A minibinder against a Sphingobacterium DUF2116 family Zn-ribbon protein

The binder covered a patch of β-strands and adjoining loops on the DUF2116 family Zn-ribbon domain-containing protein from Sphingobacterium. This surface mixed lysines and threonines with aromatic and aliphatic side chains. All structures here were computed rather than measured, so every effect on binding is a prediction.

Target sequence: MKIAERVCIECNSTLKGRSDKRFCDDGCRNNYNNRLNSNQTSYVRTVNAVLRKNRKILMESLTEGHKVKVDKTILIEAGFQFDFFTHQYKTTAGKVYIFVYEYGYLPLKDDQFLLVKKFE

Starting binder, 63 residues: SRILLVFRHGKYELRVEEDEIEGEPQYDVYIRAGKKLFLFPFDDLREMERFARRAIRFFLLNQ

Predicted starting complex, target first:
């Protein structure tokens, strides 16, 4: 019978023993699982990077104040990604501020935004 | 915009500014606590007043 060469998923060393063995030792198993977890968190890091960029765009558009009205094109030209934010604040009148951490915006008429800084 | 209220006590300062956005009132409560500054936007006068009163009570009790 031809013996199919079984190798460790992590290091490619030839495996010996039971046919259901996938790793040569616990070290390789742990390394494989750590890389798998790192790939899963890569998307989280990507989303966090988008959130950080959006926050920086709002921060720089506000200049020195805590409140400023800007044209929507300022955010679009800076590369702001409107699908990515942290939370919302709904006023009693039903207006919705959209926040990226401590910076937020309220959509206004005529393609304008009211930018706000909640703290700091 | 116009200033409706300024209150200072210890390290705390509260300022209420009235503004108009698209024909509707806006009431902004700014709170300074030492070096930190916070903004709380409202569009309802009574809710703004309740918030400001609670904040002032907190300042007076937690100097």
């Amino acid at each position: 019978m031809k013996i199919a060469e079984r190798v460790c998923i992590e290091c490619n060393s030839t495996l010996k023993g039971r046919s259901d063995k996938r790793f040569c030792d616990d070290g390789c198993r742990n390394n494989y699982n750590n890389r798998l977890n790192s790939n899963q968190t890569s998307y989280v890091r990507t989303v966090n990077a988008v959130l950080r960029k959006n926050r920086k765009i709002l921060m720089e558009s506000l200049t020195e104040g805590h409140k400023v009205k800007v044209d929507k094109t300022i955010l679009i030209e800076a590369g702001f990604q409107f699908d990515f934010f942290t939370h919302q604040y709904k006023t009693t009148a039903g207006k919705v501020y959209i926040f990226v951490y401590e910076y937020g915006y309220l959509p206004l008429k005529d393609d304008q935004f009211l930018l706000v800084k909640k703290f700091e | 915009s116009r200033i409706l209220l300024v209150f200072r006590h210890g390290k705390y300062e509260l300022r209420v500014e009235e503004d108009e956005i698209e024909g509707e009132p806006q009431y902004d409560v700014y709170i300074r606590a030492g070096k930190k500054l916070f903004l709380f936007p409202f569009d309802d006068l009574r809710e703004m007043e309740r918030f400001a009163r609670r904040a002032i009570r907190f300042f007076l009790l937690n100097q």

The binder's fourth strand paired with the target backbone at Lys118 and Glu120, while its Asp19 and Asp28 formed salt bridges with target Lys67. Each candidate was made from the template, the best design so far.

The first candidate combined E22L and L39Q. Glu22, in a loop, had touched target Leu108 and Lys109, hydrogen-bonding to the latter's backbone; Leu39, on the fourth strand, had rested against target His66 and Val116. Predicted affinity decreased sharply, and no reliable bound arrangement emerged. Losing either the polar contact or the nonpolar packing could have been responsible.

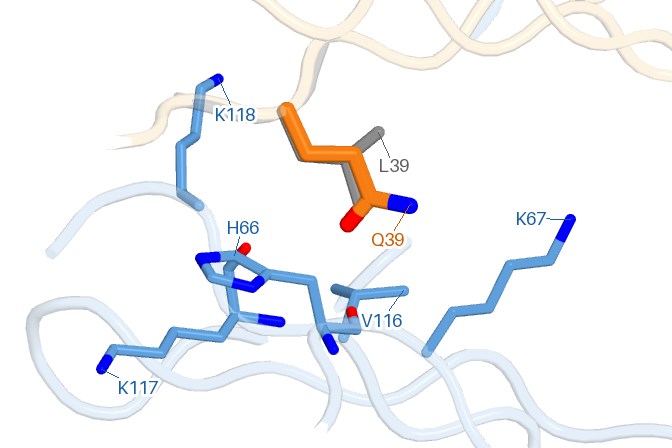
L39Q overlaid on the template's pose near target His66 and Val116, with the old side chain gray, the new one orange and target residues blue. These views use one predicted model apiece and draw its polar contacts as dashes; only those that persist from model to model count as bonds in the text.

E22R changed the same loop residue, alongside F38Y at a ring that lay against target Phe119. The pair was predicted to be strongly deleterious, leaving the binder's placement uncertain. Arginine may have been repelled by target Lys109, although its effect was not isolated.

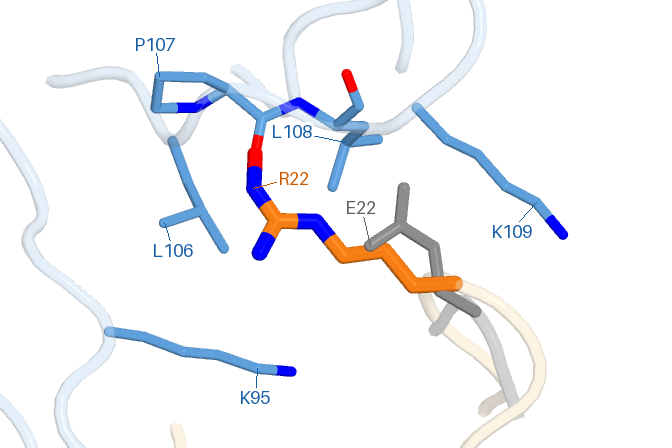
E22R near target Leu108 and Lys109.

D44E lengthened a loop aspartate that touched target Thr92. Predicted affinity decreased, and the complex could not be modelled with confidence. Since the charge was conserved, the loop may have preferred the shorter side chain.

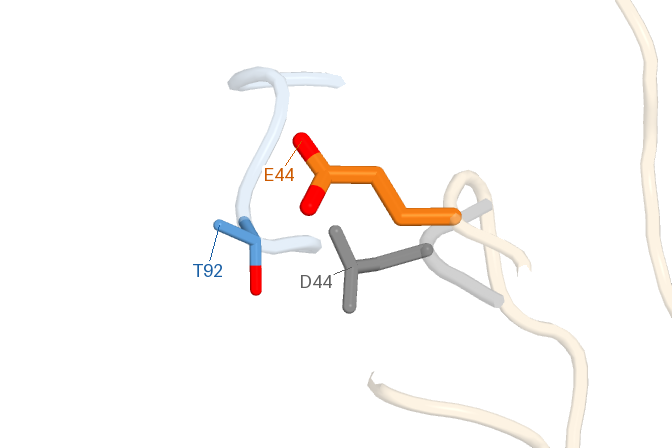
D44E beside target Thr92.

L39W put tryptophan where leucine had met target His66 and Val116. Predicted affinity increased, and this became the template. Trp39 kept those contacts and the backbone bond to target Lys118, while also packing against that lysine, Lys67 and Tyr97. The broad indole probably covered surface beyond leucine's reach. Elsewhere, binder Ile21 reached target Leu106, and binder Tyr30 hydrogen-bonded to target His66, which binder Leu37 no longer touched.

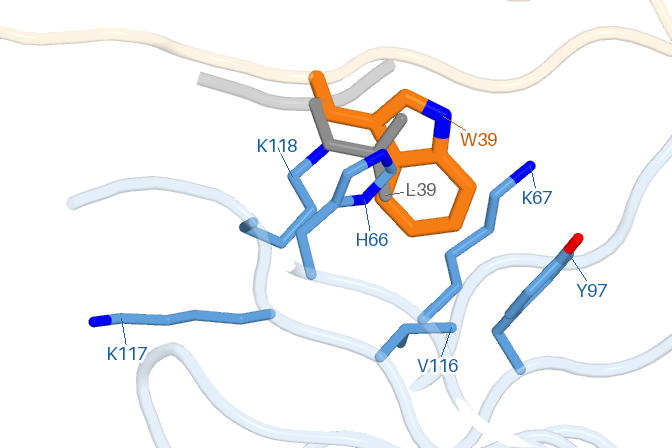
L39W among target His66, Lys67, Tyr97, Val116 and Lys118.

D43Q replaced a loop aspartate that hydrogen-bonded to the target's Thr91 and the backbone of Thr92 and Ala93, and formed a salt bridge with its Lys95. A large decrease in predicted affinity followed, with no dependable docking. A compact carboxylate can gather several hydrogen bonds from a loop, which the longer, neutral glutamine probably could not reproduce.

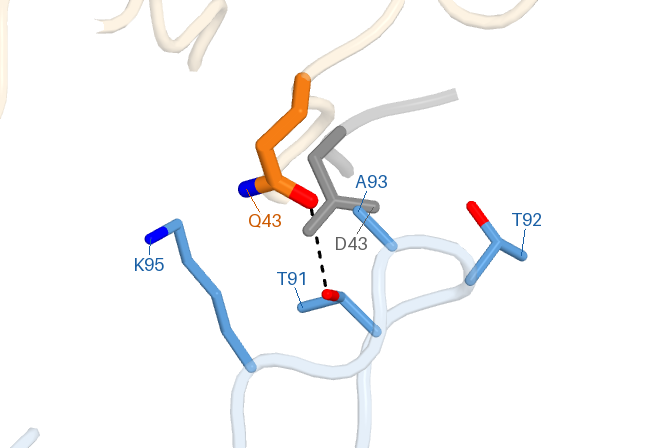
D43Q beside target Thr91, Thr92, Ala93 and Lys95.

W39L restored leucine at the site spanning target His66 and Tyr97, while F42Y altered a fourth-strand ring that grazed target Tyr89. Together they were predicted to be deleterious. Tyr42 stayed marginal, whereas Leu39 packed against only target His66 and Lys118. Given the earlier gain from L39W, losing the indole was the likelier cause.

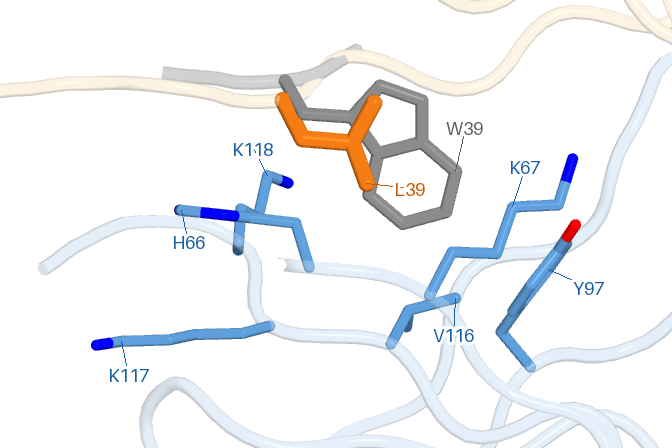
W39L among target His66, Lys67, Tyr97, Val116 and Lys118.

Another candidate carried I21F, F40D and D43Y. On the second strand, Ile21 had contacted target Lys95 and Leu106; on the fourth, Phe40 had brushed target Lys118; and Asp43 had held the target's Thr92 loop. Predicted affinity fell steeply, and no convincing complex formed. Removing Asp43 was a plausible cause, though either accompanying change could have contributed.

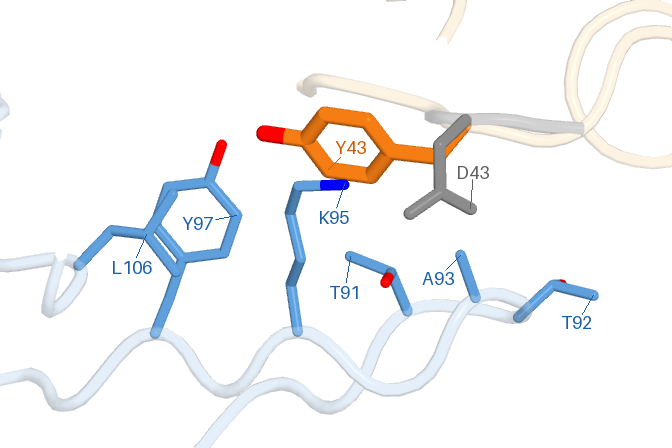
D43Y overlaid on the template's pose near target Thr91, Thr92, Ala93 and Lys95.

E22N neutralized the residue beside target Leu108 and Lys109, and D28E lengthened the third-strand partner of target Lys67. The combination was predicted to be highly deleterious. Without a trustworthy pose, the cost of the lost charge could not be distinguished from that of a possibly displaced salt bridge.

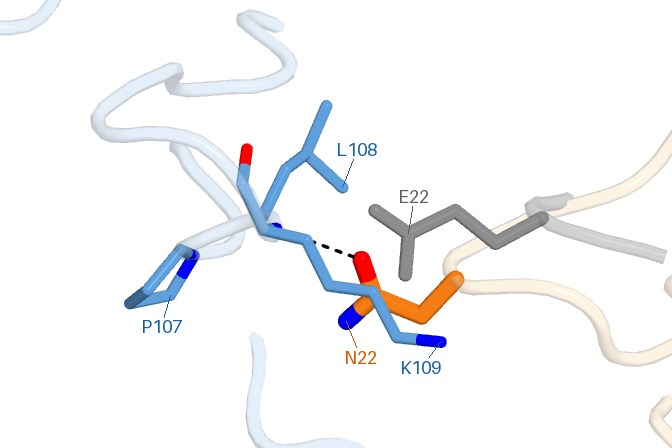
E22N near target Pro107, Leu108 and Lys109.

F40Y added a hydroxyl to the ring that skimmed target Lys118. This lowered predicted affinity. Tyr40 made no persistent target contact, binder Leu37 lost its backbone bond to target Glu120, and Trp39 left target Tyr97. The hydroxyl may have acted indirectly by shifting the fourth strand.

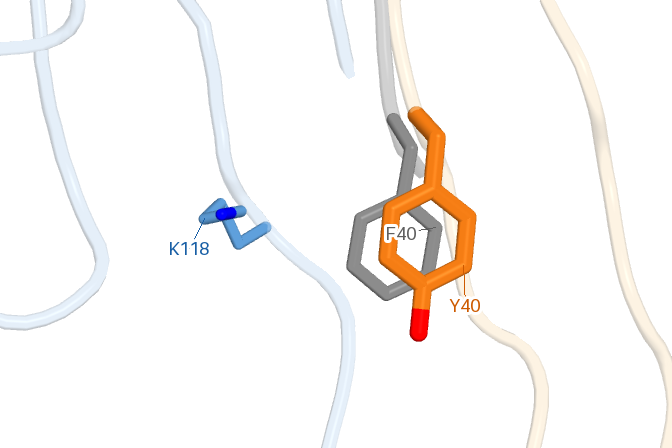
F40Y beside target Lys118.

On the third strand, Q26R replaced a glutamine in light contact with target Tyr97. Predicted affinity decreased greatly, and the binder had no well-defined placement. A long, positive side chain was probably a poor neighbor for target Lys67.

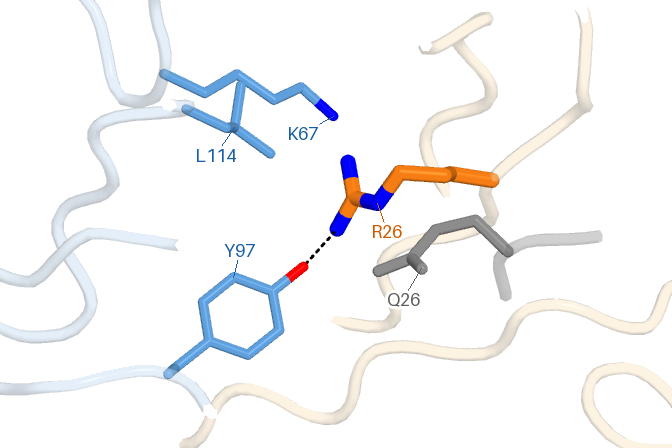
Q26R near target Lys67, Tyr97 and Leu114.

D43W exchanged the aspartate bonded to the target's Thr92 loop for an indole. The change was predicted to be strongly deleterious. Trp43 lay against target Ala93, Lys95 and Leu106, but the hydrogen bonds and salt bridge were gone, as was Trp39's contact with target Tyr97. Added packing apparently could not replace the polar network.

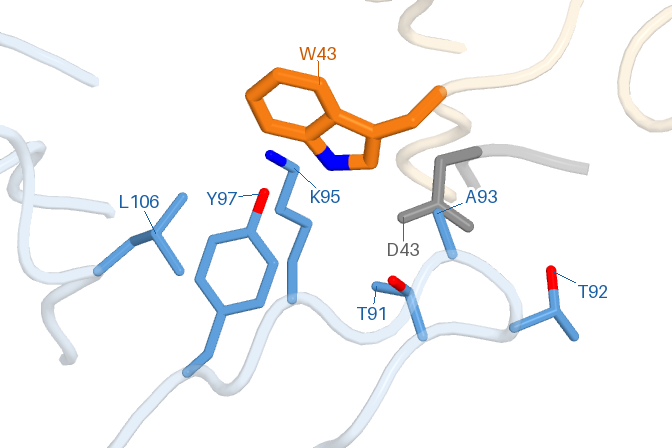
D43W near target Thr91, Ala93, Lys95 and Leu106.

D28K reversed the charge of an aspartate paired with target Lys67. Predicted affinity dropped sharply, with no reliable binding mode. The simplest inference was that an attraction had become a repulsion between lysines.

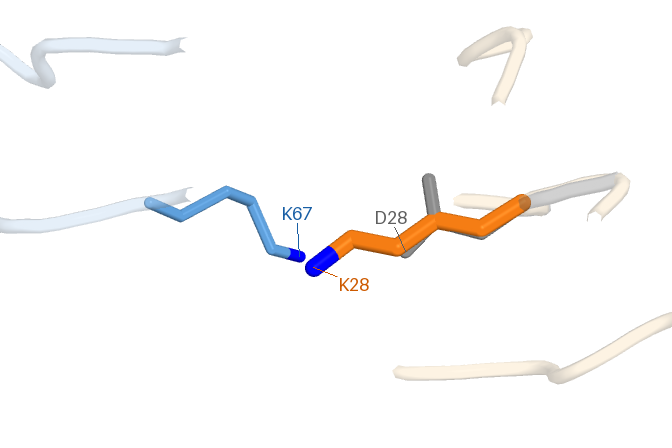
D28K overlaid on the template's pose beside target Lys67.

E22D, Q26N and K36R came together. Glu22 had contacted target Leu108 and Lys109, while Gln26 and the fourth-strand Lys36 had only grazed target Tyr97 and Glu120, respectively. The set was predicted to be beneficial and was carried forward. Asp22 preserved the loop's contacts, Asn26 and Arg36 stayed peripheral, and Leu37 lost its backbone bond to target Glu120. These contacts did not explain the gain.

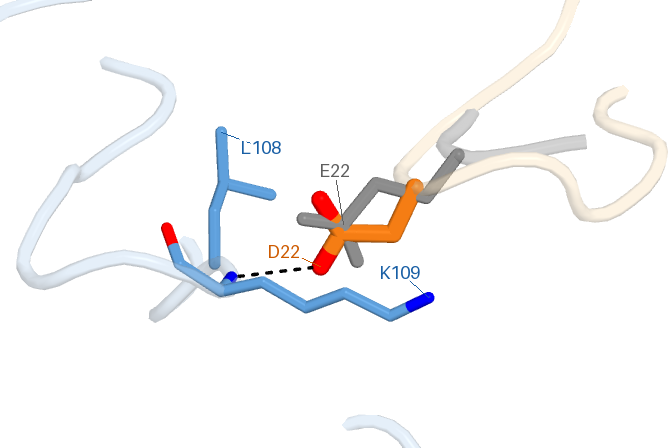
E22D beside target Leu108 and Lys109.

The next candidate joined D22E, beside target Leu108 and Lys109, with F38Y and E47N. Phe38 had lightly touched target Phe119, and the helix residue Glu47 had hydrogen-bonded to target Thr92. Predicted affinity decreased. All three replacements kept their predecessors' contacts, leaving the cause unclear.

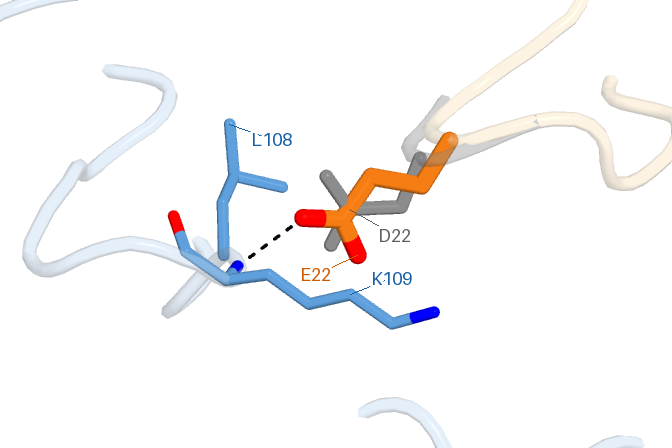
D22E beside target Leu108 and Lys109.

Y30F removed the hydroxyl from a third-strand tyrosine that bonded to target His66 and touched Phe119, while D43E extended the acid at the target's Thr92 loop. The predicted loss of affinity was large. Phe30 still touched target His66 but made no hydrogen bond. Glu43 bonded to target Thr91 but not to the loop backbone, and binder Pro41 lost its bond to target Tyr89. The extra methylene may have pushed this region out of position, although Y30F could have shared the blame.

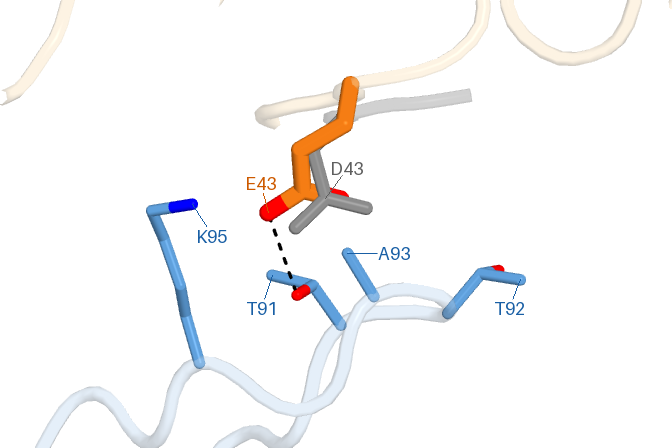
D43E beside target Thr91, Thr92, Ala93 and Lys95.

D19W and D44L made two acidic positions hydrophobic: the second-strand partner of target Lys67 and the loop residue against target Thr92. They were predicted to be very deleterious, and the bound geometry was unresolved. Tryptophan could not supply the salt bridge, and D44E had already suggested that position 44 was sensitive.

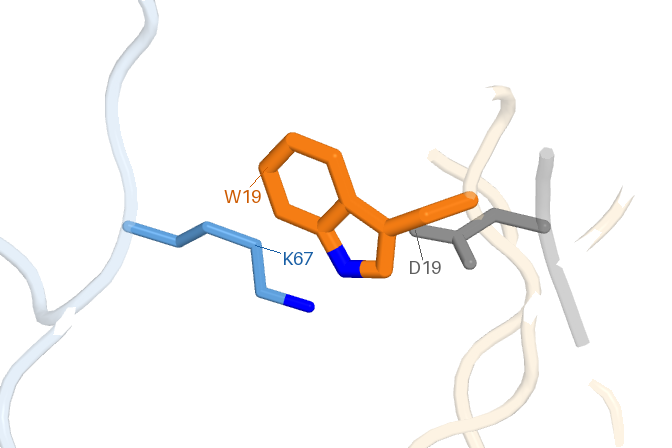
D19W beside target Lys67.

D28N neutralized the other partner of target Lys67, while P41K replaced a fourth-strand proline that nestled against target Tyr89 and Tyr97, its backbone bonded to Tyr89. Predicted affinity decreased steeply, without a credible pose. Both changes made the binder more positive opposite a lysine-rich surface, and losing proline's fit against the rings may have added to the cost.

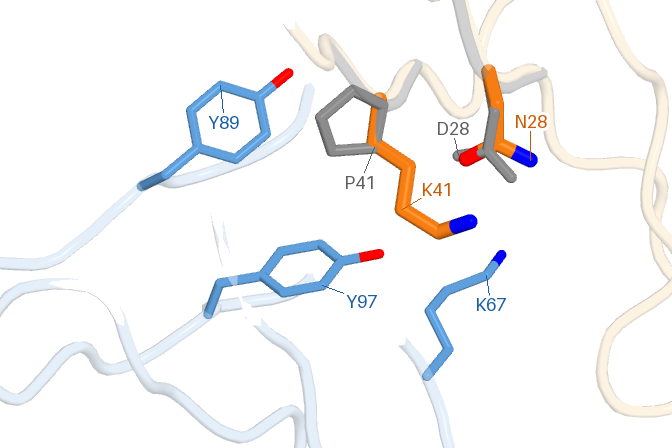
P41K and D28N overlaid on the template's pose near target Lys67, Tyr89 and Tyr97.

L37T and F38V altered fourth-strand neighbors, of which Leu37 had leaned on target Phe119 and Phe38 had scarcely reached it. Predicted affinity increased, and both were kept. Thr37 restored the backbone pairing with target Glu120, Val38 packed against target Lys118, and Trp39 regained backbone bonding to that lysine and contact with target Lys67. Binder Tyr30 and Trp39 gave up target Phe119. Threonine and valine are β-branched and favor extended strands, so together they may have improved the strand pairing.

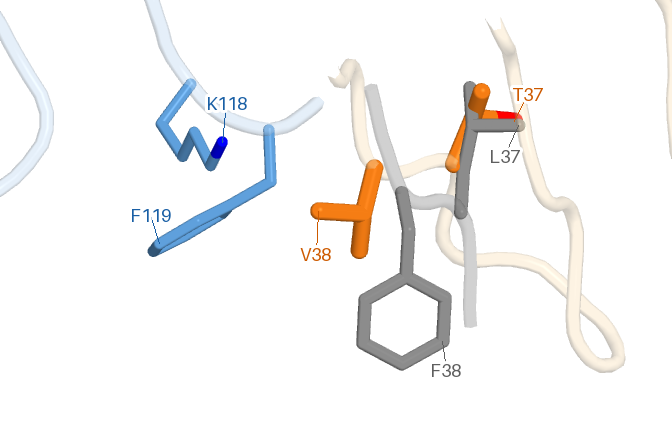
L37T and F38V near target Lys118 and Phe119.

That candidate was the best overall, carrying E22D, Q26N, K36R, L37T, F38V and L39W. Its predicted affinity was far greater than the starting design's, and its interface was modelled with confidence.

Final binder: SRILLVFRHGKYELRVEEDEIDGEPNYDVYIRAGKRTVWFPFDDLREMERFARRAIRFFLLNQ

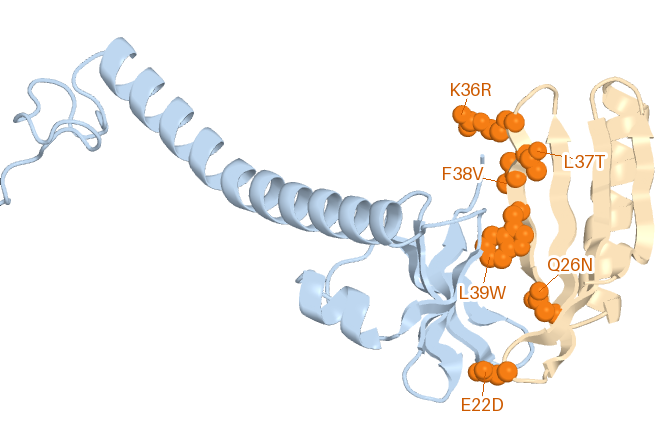
The final complex, with the target pale blue, the binder pale orange and side chains that differ from the start as orange spheres.

The predictions favored a binder whose fourth strand paired with the target backbone at Lys118 and Glu120, with tryptophan at 39 spreading across target His66, Lys67, Tyr97 and Val116. Small β-branched residues at binder positions 37 and 38 helped as a pair, and the best designs kept Phe40 by target Lys118, Pro41 against the target's tyrosines and Tyr30 bonded to target His66.

Around that strand, the predictions favored short acids on the binder: Asp19 and Asp28 at target Lys67, Asp22 by target Lys109, and Asp43 and Asp44 at the target's Thr92 loop. Support was strongest for Asp43, since every candidate lacking it fared far worse, whereas positions 19 and 22 were never changed alone. The changes to avoid were positive charge near target Lys67, longer or uncharged replacements at 43 and 44, and a hydroxyl on the ring at 40.